Fitting a nanobody to a YbjN domain protein

A tryptophan lies on one strand of the YbjN domain-containing protein from Sphingomonas parva, offering its broad ring to a binding partner. The site around it includes valines, glycines, the end of a helix and several acidic side chains. Here we follow a nanobody against that site, one swap at a time. All structures and binding outcomes are computed predictions, and none has been checked by experiment.

The target sequence: MIFATALFAWLTLAGTPDAREEAIRSTQGDVEGYAYDTNVGLRRNGVTWGIVDAVGAGRCRTKFLLEEDHAVTVDWSAVTGVRGVKYEVELLARKPADTVAFELDLEDQARNFGEVFAYLVDACRG

The starting nanobody: QVQLVESGGGPVEAGGSLRLSCAASGRALSIVAMAWFRQAPGKEREFLSVLGRFSDSASIADSVKGRFTMSRDPAKITVYLQMNGLKPEDTAVYYCAAATRKPARLSDLSESDYDWGQGTQVTVSS

Predicted starting complex, target first:
């Protein structure tokens, strides 16, 4: 599933610099909470690990803590697109090899993650 | 609660092979990891292997590395323990276990974090 239409509606809501920074902080917090509370995997370089936790790593940066002491840090300002397909959400990058994917158990979970990710990516670009 | 049913145990000659299965039911979508343990008479329960729900590869205890491998079915509700090169010292009750609490590392899971199956007996004759 592609989440483009929801993305446009969200883009128009973060109009001022202070409101935008608050939206970034709040949405990074939501990502951290969802990643902790949801059974979700992260795939990078063809390998998938379960997400154990997620923590802030500065403005527009989230560090996902994975099983077996692996970790991936996402710079939301460097994400070029968010693509949802069934049970997965991809964070696209300029180099295809830098793309990461989130694997969920349910399509509704993937849709919800995709919507939150898309909002954060847009807020972080400007 | 998660219910676990092991199968595939039985008598086998030294040098032989067995494949144990464990099927999860109940709140199986809440499982974050599944594991195999064994307990020989008069000994403490011994960790053998653990596989995170989204992980591509299992951790295997050094004592059985190279002989035992853990895998799961595509639907992620059944896990397997393939046991090759069996020895009389492998004689034990083999337990399947499932965890629903996310740890910082899978190795941090303690016995109290798991729901346990009934066990299946493996007896290796010389």
């Amino acid at each position: 599933m592609i989440f483009a239409t929801a993305l446009f509606a969200w883009l128009t809501l973060a109009g001022t610099p202070d409101a935008r920074e608050e939206a970034i902080r709040s949405t990074q917090g939501d990502v951290e909470g969802y990643a902790y509370d949801t059974n979700v995997g992260l795939r990078r370089n063809g390998v998938t690990w379960g997400i154990v936790d997620a923590v802030g790593a500065g403005r527009c940066r989230t560090k996902f803590l994975l099983e077996e002491d692996h970790a991936v840090t996402v710079d939301w300002s460097a994400v070029t697109g968010v693509r949802g397909v069934k049970y997965e959400v991809e964070l696209l990058a300029r180099k295809p090899a830098d793309t990461v994917a989130f694997e969920l158990d349910l399509e509704d979970q993937a849709r919800n993650f995709g919507e939150v990710f898309a909002y954060l990516v847009d807020a972080c670009r400007g | 609660q998660v219910q676990l049913v092991e199968s595939g145990g039985g008598p086998v000659e030294a040098g032989g092979s067995l494949r144990l299965s464990c099927a999860a039911s109940g709140r199986a979508l809440s499982i974050v990891a599944m594991a195999w343990f064994r307990q020989a008479p008069g000994k403490e329960r011994e960790f053998l292997s653990v596989l995170g729900r989204f992980s591509d590869s299992a951790s295997i205890a050094d004592s059985v590395k190279g002989r035992f491998t853990m895998s799961r079915d595509p639907a992620k509700i059944t896990v397997y323990l393939q046991m090759n090169g069996l020895k009389p010292e492998d004689t034990a009750v083999y337990y399947c276990a499932a965890a629903t609490r996310k740890p910082a590392r899978l190795s941090d899971l303690s016995e109290s974090d798991y729901d346990w199956g009934q066990g299946t007996q493996v007896t290796v004759s010389s």

Residues are numbered sequentially along each chain, without an antibody numbering scheme. All three of the nanobody's binding loops reach the target. In CDR1, the backbone of Ile31 hydrogen-bonds to the target's Asn39. CDR2 lies against the tryptophan, Trp49, and its neighbours, while CDR3 reaches the helix end and the target's acidic run from Glu67 to Asp69. Each mutant is compared with the best design so far, called the parent.

We begin in CDR2 with S55D, which is predicted to bind far worse. Ser55 rests against the target's Trp49 and hydrogen-bonds to Glu67, whereas the mutant finds no reliable binding position. Aspartate probably suffers from bringing a negative charge close to that glutamate. The serine stays.

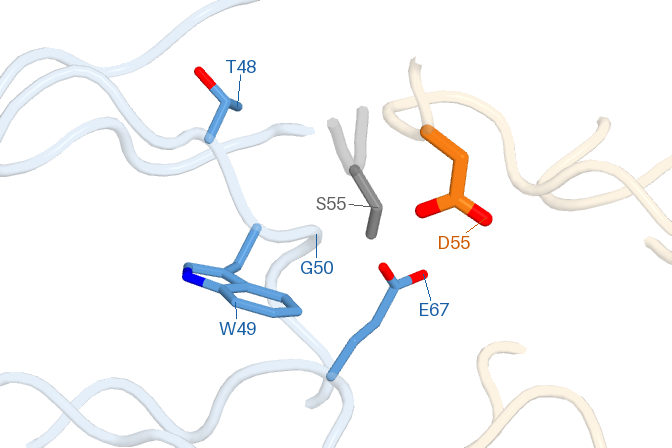
S55D, with the old side chain in gray, the new one in orange, and target residues Thr48, Trp49, Gly50 and Glu67 in blue. Here and below, any dashes link polar atoms that lie close in one sampled model; some don't hold up in repeat predictions, and the text doesn't count them.

With A104G, in CDR3, the modelled interface improves. The alanine only grazes the target's Val52, but glycine forms a backbone-to-backbone hydrogen bond with Glu68. The nanobody's Leu106 also gains a bond to Glu68, and its Lys102 gains one to the backbone of target Tyr36. Glycine's flexibility may let the loop settle more closely. This mutant becomes the parent.

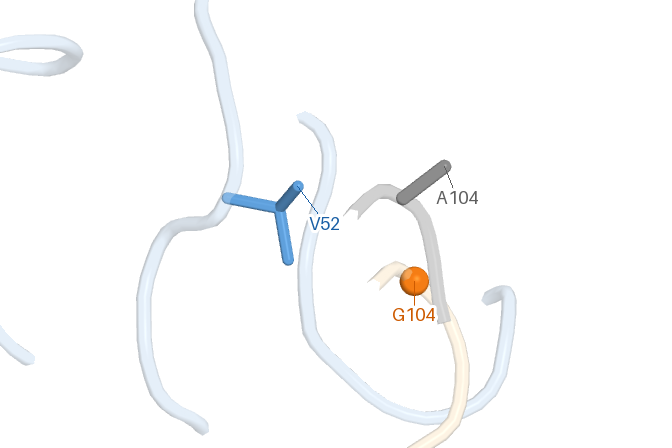
A104G beside the target's Val52.

Next door, P103V is also expected to help. Proline brushes the target's Val52, and valine brushes both Val52 and Glu67, while the nanobody's Asp56 loses some contact with target Thr48. These contacts do not explain the gain, though removing proline's ring may relax the loop. The valine is carried forward.

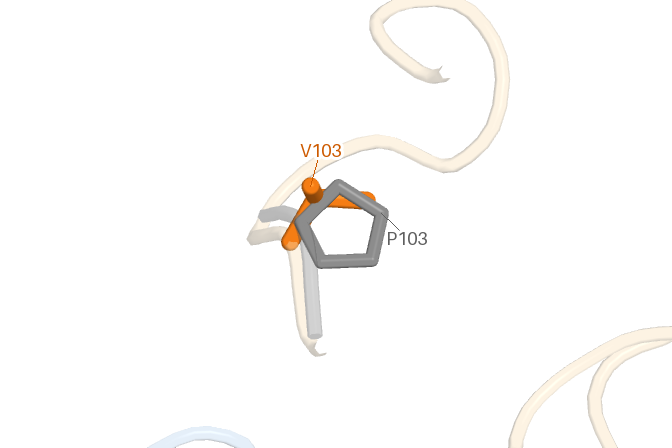
P103V, with no target residue close enough to be drawn.

In CDR1, L29F ranks lower. Leu29 makes a backbone hydrogen bond to Asn39 and leans on Asp105 and Leu106, all on the target. Phenylalanine keeps the bond and the Asp105 contact but leaves Leu106. That loss alone need not be the cause, as the bulkier ring may simply be harder to accommodate. The swap is dropped.

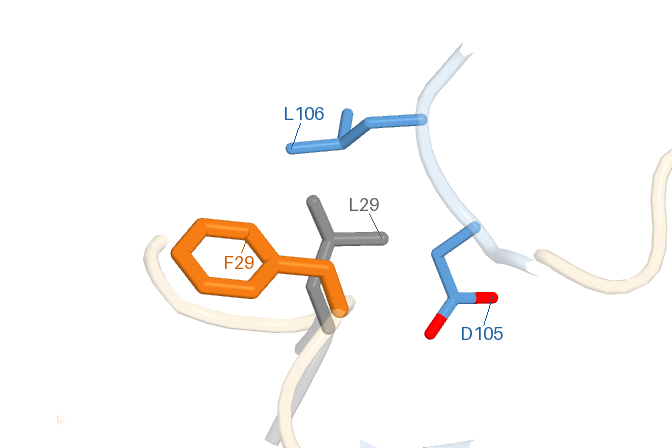
L29F with the target's Asp105 and Leu106.

S30T, one position along, is predicted to be neutral. Serine and threonine both just skim the target's Asn39, so the added methyl group seems to have little to do. The nanobody's Phe54 picks up a contact with target Leu104, without evident benefit, and the parent stays as it is.

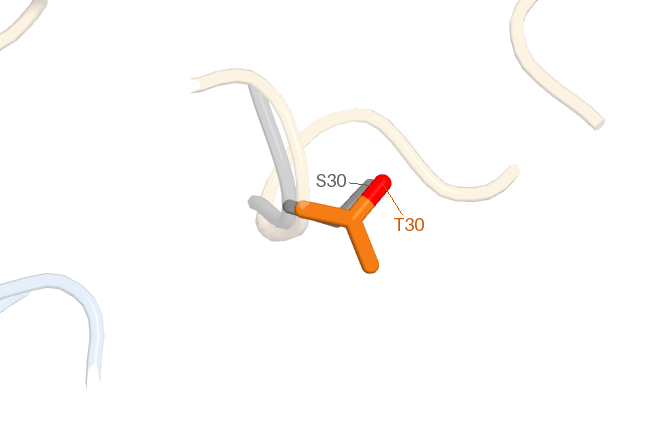
S30T, with no target residue near enough to show.

The L29I mutant ranks about level with the parent. Isoleucine keeps none of leucine's steady contacts. Elsewhere, CDR2 gains contacts with the target's Gly50, Leu104 and Asp105, while some polar links to Glu67 and Glu68 disappear. The changes may cancel, which suggests that leucine's contacts are dispensable. With nothing gained, Leu29 remains.

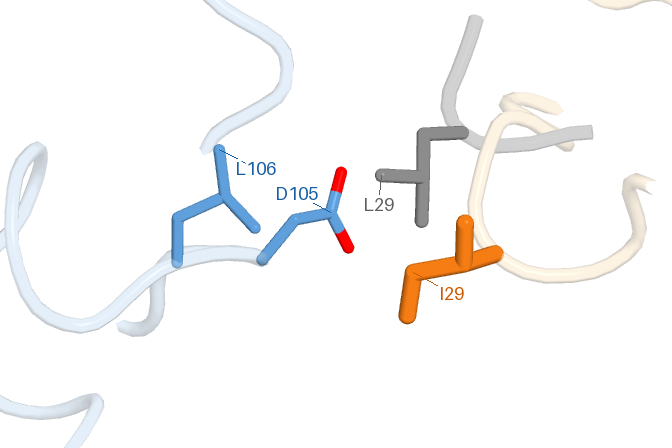
L29I with the target's Asp105 and Leu106.

Back in CDR2, F54Q is predicted to be strongly deleterious. The Phe54 ring lies across the target's Asn39, Val40, Gly41 and Glu103, and with glutamine the nanobody cannot be placed with confidence. Because glycine has no side chain, Gly41 probably leaves a shallow surface that a flat ring covers better than a flexible polar chain can. The parent is retained.

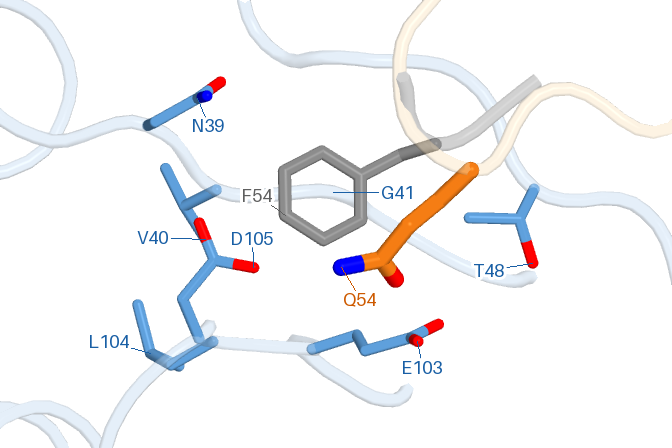
F54Q laid onto the parent's pose, near target residues including Asn39, Val40, Gly41 and Glu103.

F54N likewise ranks far lower and is discarded. Asparagine carries the same amide on a shorter arm, and again no dependable complex emerges. Both results point to a need for a broad, nonpolar surface here.

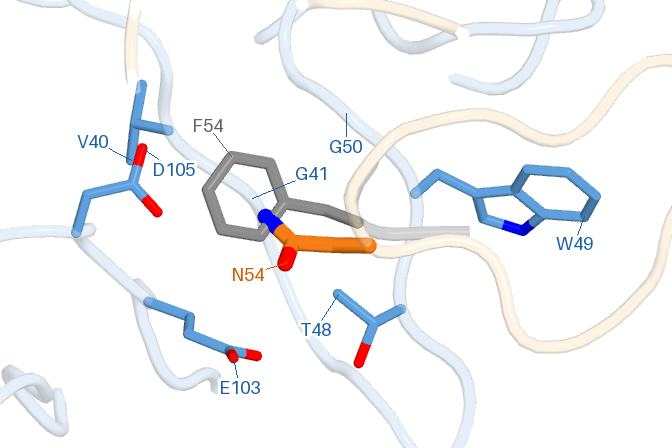
F54N laid onto the parent's pose, near target residues including Val40, Gly41, Trp49 and Glu103.

Further along CDR2, S57Y is predicted to bind better. Serine has no lasting contact with the target, while tyrosine reaches Val47 and Trp49, plausibly covering a hydrophobic patch that was left open. Contacts shift elsewhere too: Phe54 extends over the target's Leu104 and Asp105, the nanobody's Val32 meets target Asn39, and Leu29 lets go. This is the new parent.

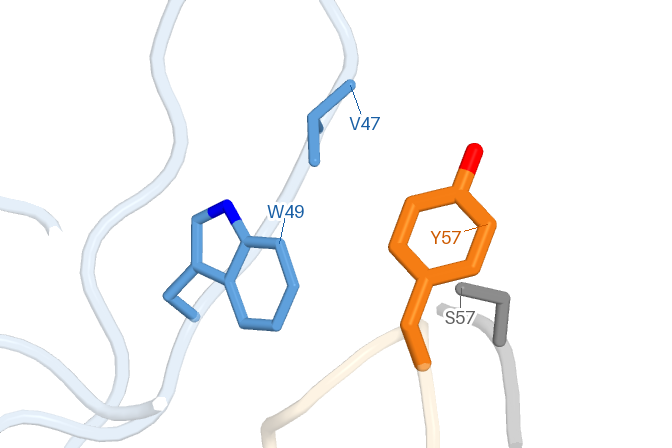
S57Y with the target's Val47 and Trp49.

In CDR3, K102E is expected to hurt badly. Lys102 lies against the target's Tyr36 and Val52 and hydrogen-bonds to the backbone of Ala35, Tyr36, Thr38 and Ile51. Backbone carbonyl oxygens gathered at the end of a helix make a natural home for lysine's positive tip. Glutamate cannot donate those bonds and is probably repelled. The mutant has no convincing bound arrangement, so lysine stays.

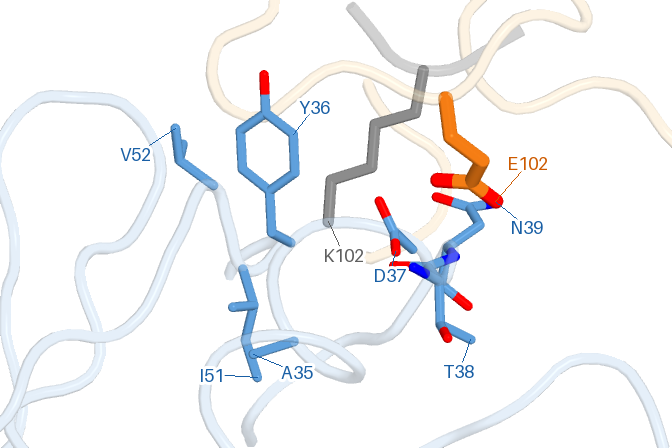
K102E laid onto the parent's pose, with target residues Ala35 to Asn39, Ile51 and Val52.

With S55L, the modelled interface deteriorates sharply. In the current parent, Ser55 sits against Trp49 and hydrogen-bonds to the backbone of target Gly50. Leucine touches Trp49 and Glu68 but has no hydroxyl for that bond, and neighbouring Phe54 loses the target's Glu103 and Leu104. The larger side chain seems to unseat CDR2, and it is not kept.

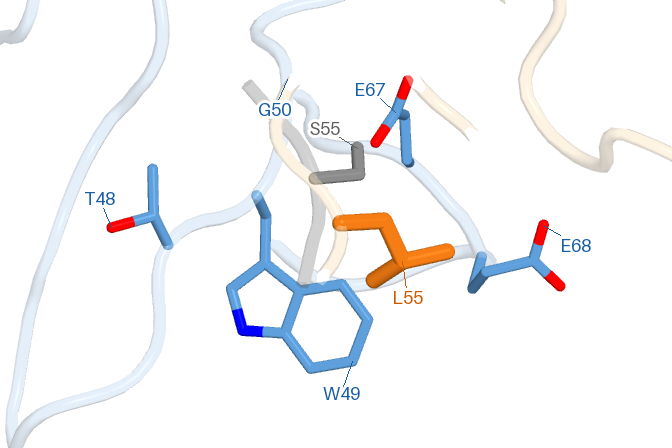
S55L among the target's Thr48, Trp49, Gly50, Glu67 and Glu68.

Y57R is predicted to bind worse. Arginine gives up tyrosine's hold on the target's Val47 and Trp49 and finds no stable partner of its own. Although the wider site is acidic, this patch appears to prefer a ring to a charge. Tyrosine remains.

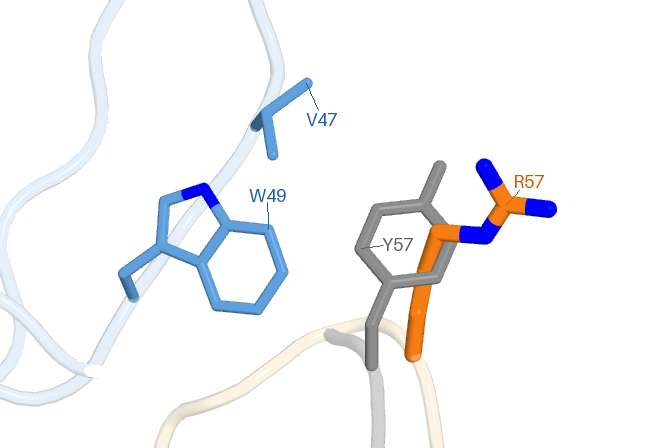
Y57R with the target's Val47 and Trp49.

The CDR3 swap G104E ranks lower. By now Gly104 makes only glancing contact with the target's Val52 and Glu67. Glutamate restores the backbone bond to Glu68 but places its charge near Asp69, and the nanobody's Ser59 loses its hydrogen bond to Glu68. Repulsion is a likely cost, and since alanine also trails glycine, having any side chain may be another. Glycine is kept.

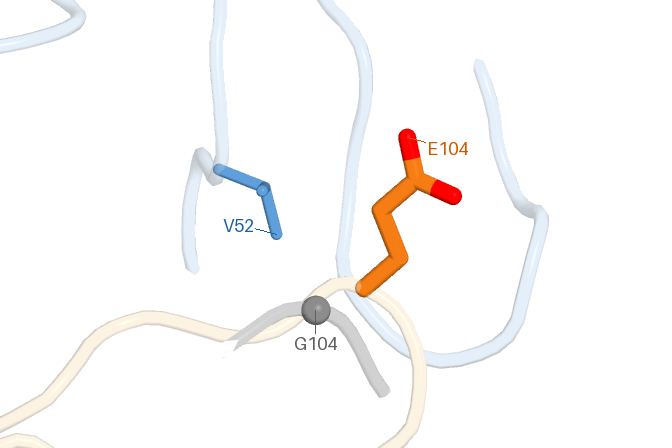
G104E near the target's Val52, with the parent laid onto the mutant's pose.

K102H is predicted to be deleterious. Histidine makes only faint contact with the target's Tyr36, Asn39, Ile51 and Val52, and lysine's hydrogen bonds are gone. Being shorter and mostly uncharged, it probably cannot engage the cluster of carbonyls. The parent stands.

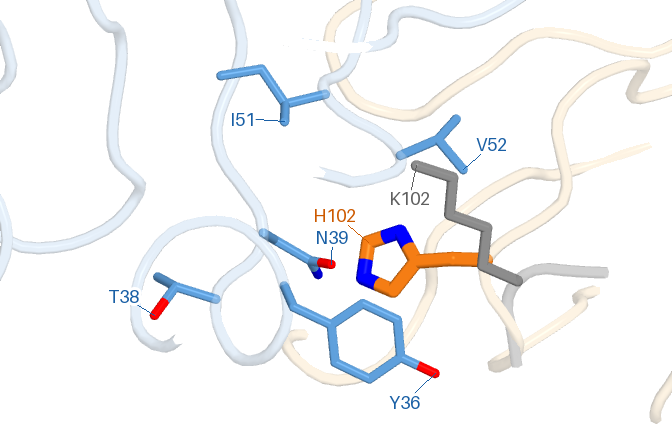
K102H with target residues Tyr36, Thr38, Asn39, Ile51 and Val52, the parent laid onto the mutant's pose.

In CDR2, S55R is predicted to bind much worse. Arginine stays against the target's Trp49 and even forms a salt bridge with Glu68. However, the bond to Gly50 goes, as does the backbone pairing of the nanobody's Asp56 with target Thr48. As with leucine, size is the likely problem, and the salt bridge does not make up for it. Serine stays.

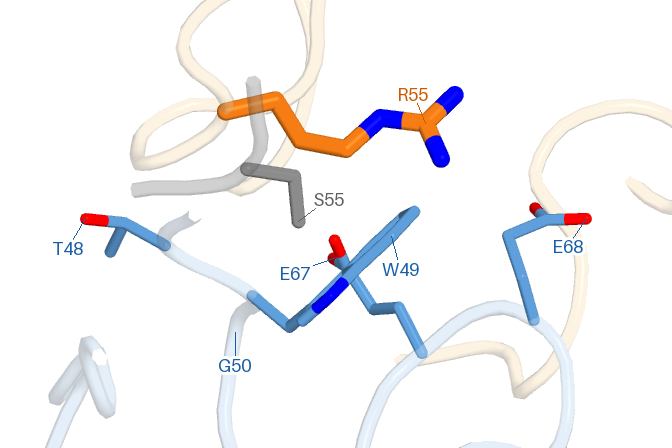
S55R among the target's Thr48, Trp49, Gly50, Glu67 and Glu68.

The K102Y mutant ranks far below the parent and is set aside. It yields no trustworthy complex, so there are no new contacts to read. A rigid, neutral ring presumably cannot replace a slender chain that delivers a positive charge to the target's backbone.

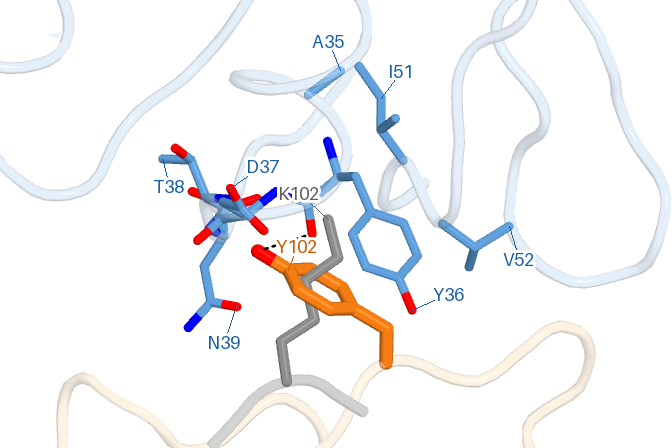
K102Y with target residues Ala35 to Asn39, Ile51 and Val52.

The best design overall carries A104G, P103V and S57Y. It is predicted to bind far better than the starting nanobody, and its interface is modelled with confidence.

The final sequence: QVQLVESGGGPVEAGGSLRLSCAASGRALSIVAMAWFRQAPGKEREFLSVLGRFSDYASIADSVKGRFTMSRDPAKITVYLQMNGLKPEDTAVYYCAAATRKVGRLSDLSESDYDWGQGTQVTVSS

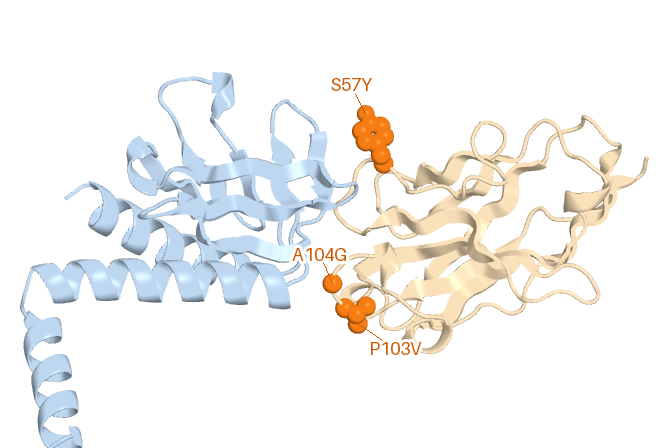
The whole final complex, with the target in pale blue, the nanobody in pale orange, and side chains that differ from the start as orange spheres.

For this target, the predictions favor a binder anchored through CDR2 and CDR3. In CDR2, that means an aromatic ring at 54 over the target's Asn39 to Gly41, a small serine at 55 beside Trp49, and a tyrosine at 57 covering Val47 and Trp49. In CDR3, it means lysine at 102 to bond with the backbone at the helix end, followed by valine and glycine, which may act through loop shape. Around these anchors, the nanobody's Asp56 pairs with the backbone of target Thr48. Its Arg53, Arg105 and framework Lys76 form modelled salt bridges with the target's Asp105, Asp69 and Glu103 respectively, though no swap tests these supporting contacts.

The predictions disfavor acidic side chains at binder positions 55, 102 and 104, polar amides at 54, bulk at 55, arginine at 57 and rings at 102. The CDR1 swaps tried bring no gain. Even on this acidic site, adding positive charge is not enough, and the favored side chains are those that suit the size and chemistry of their own small patch.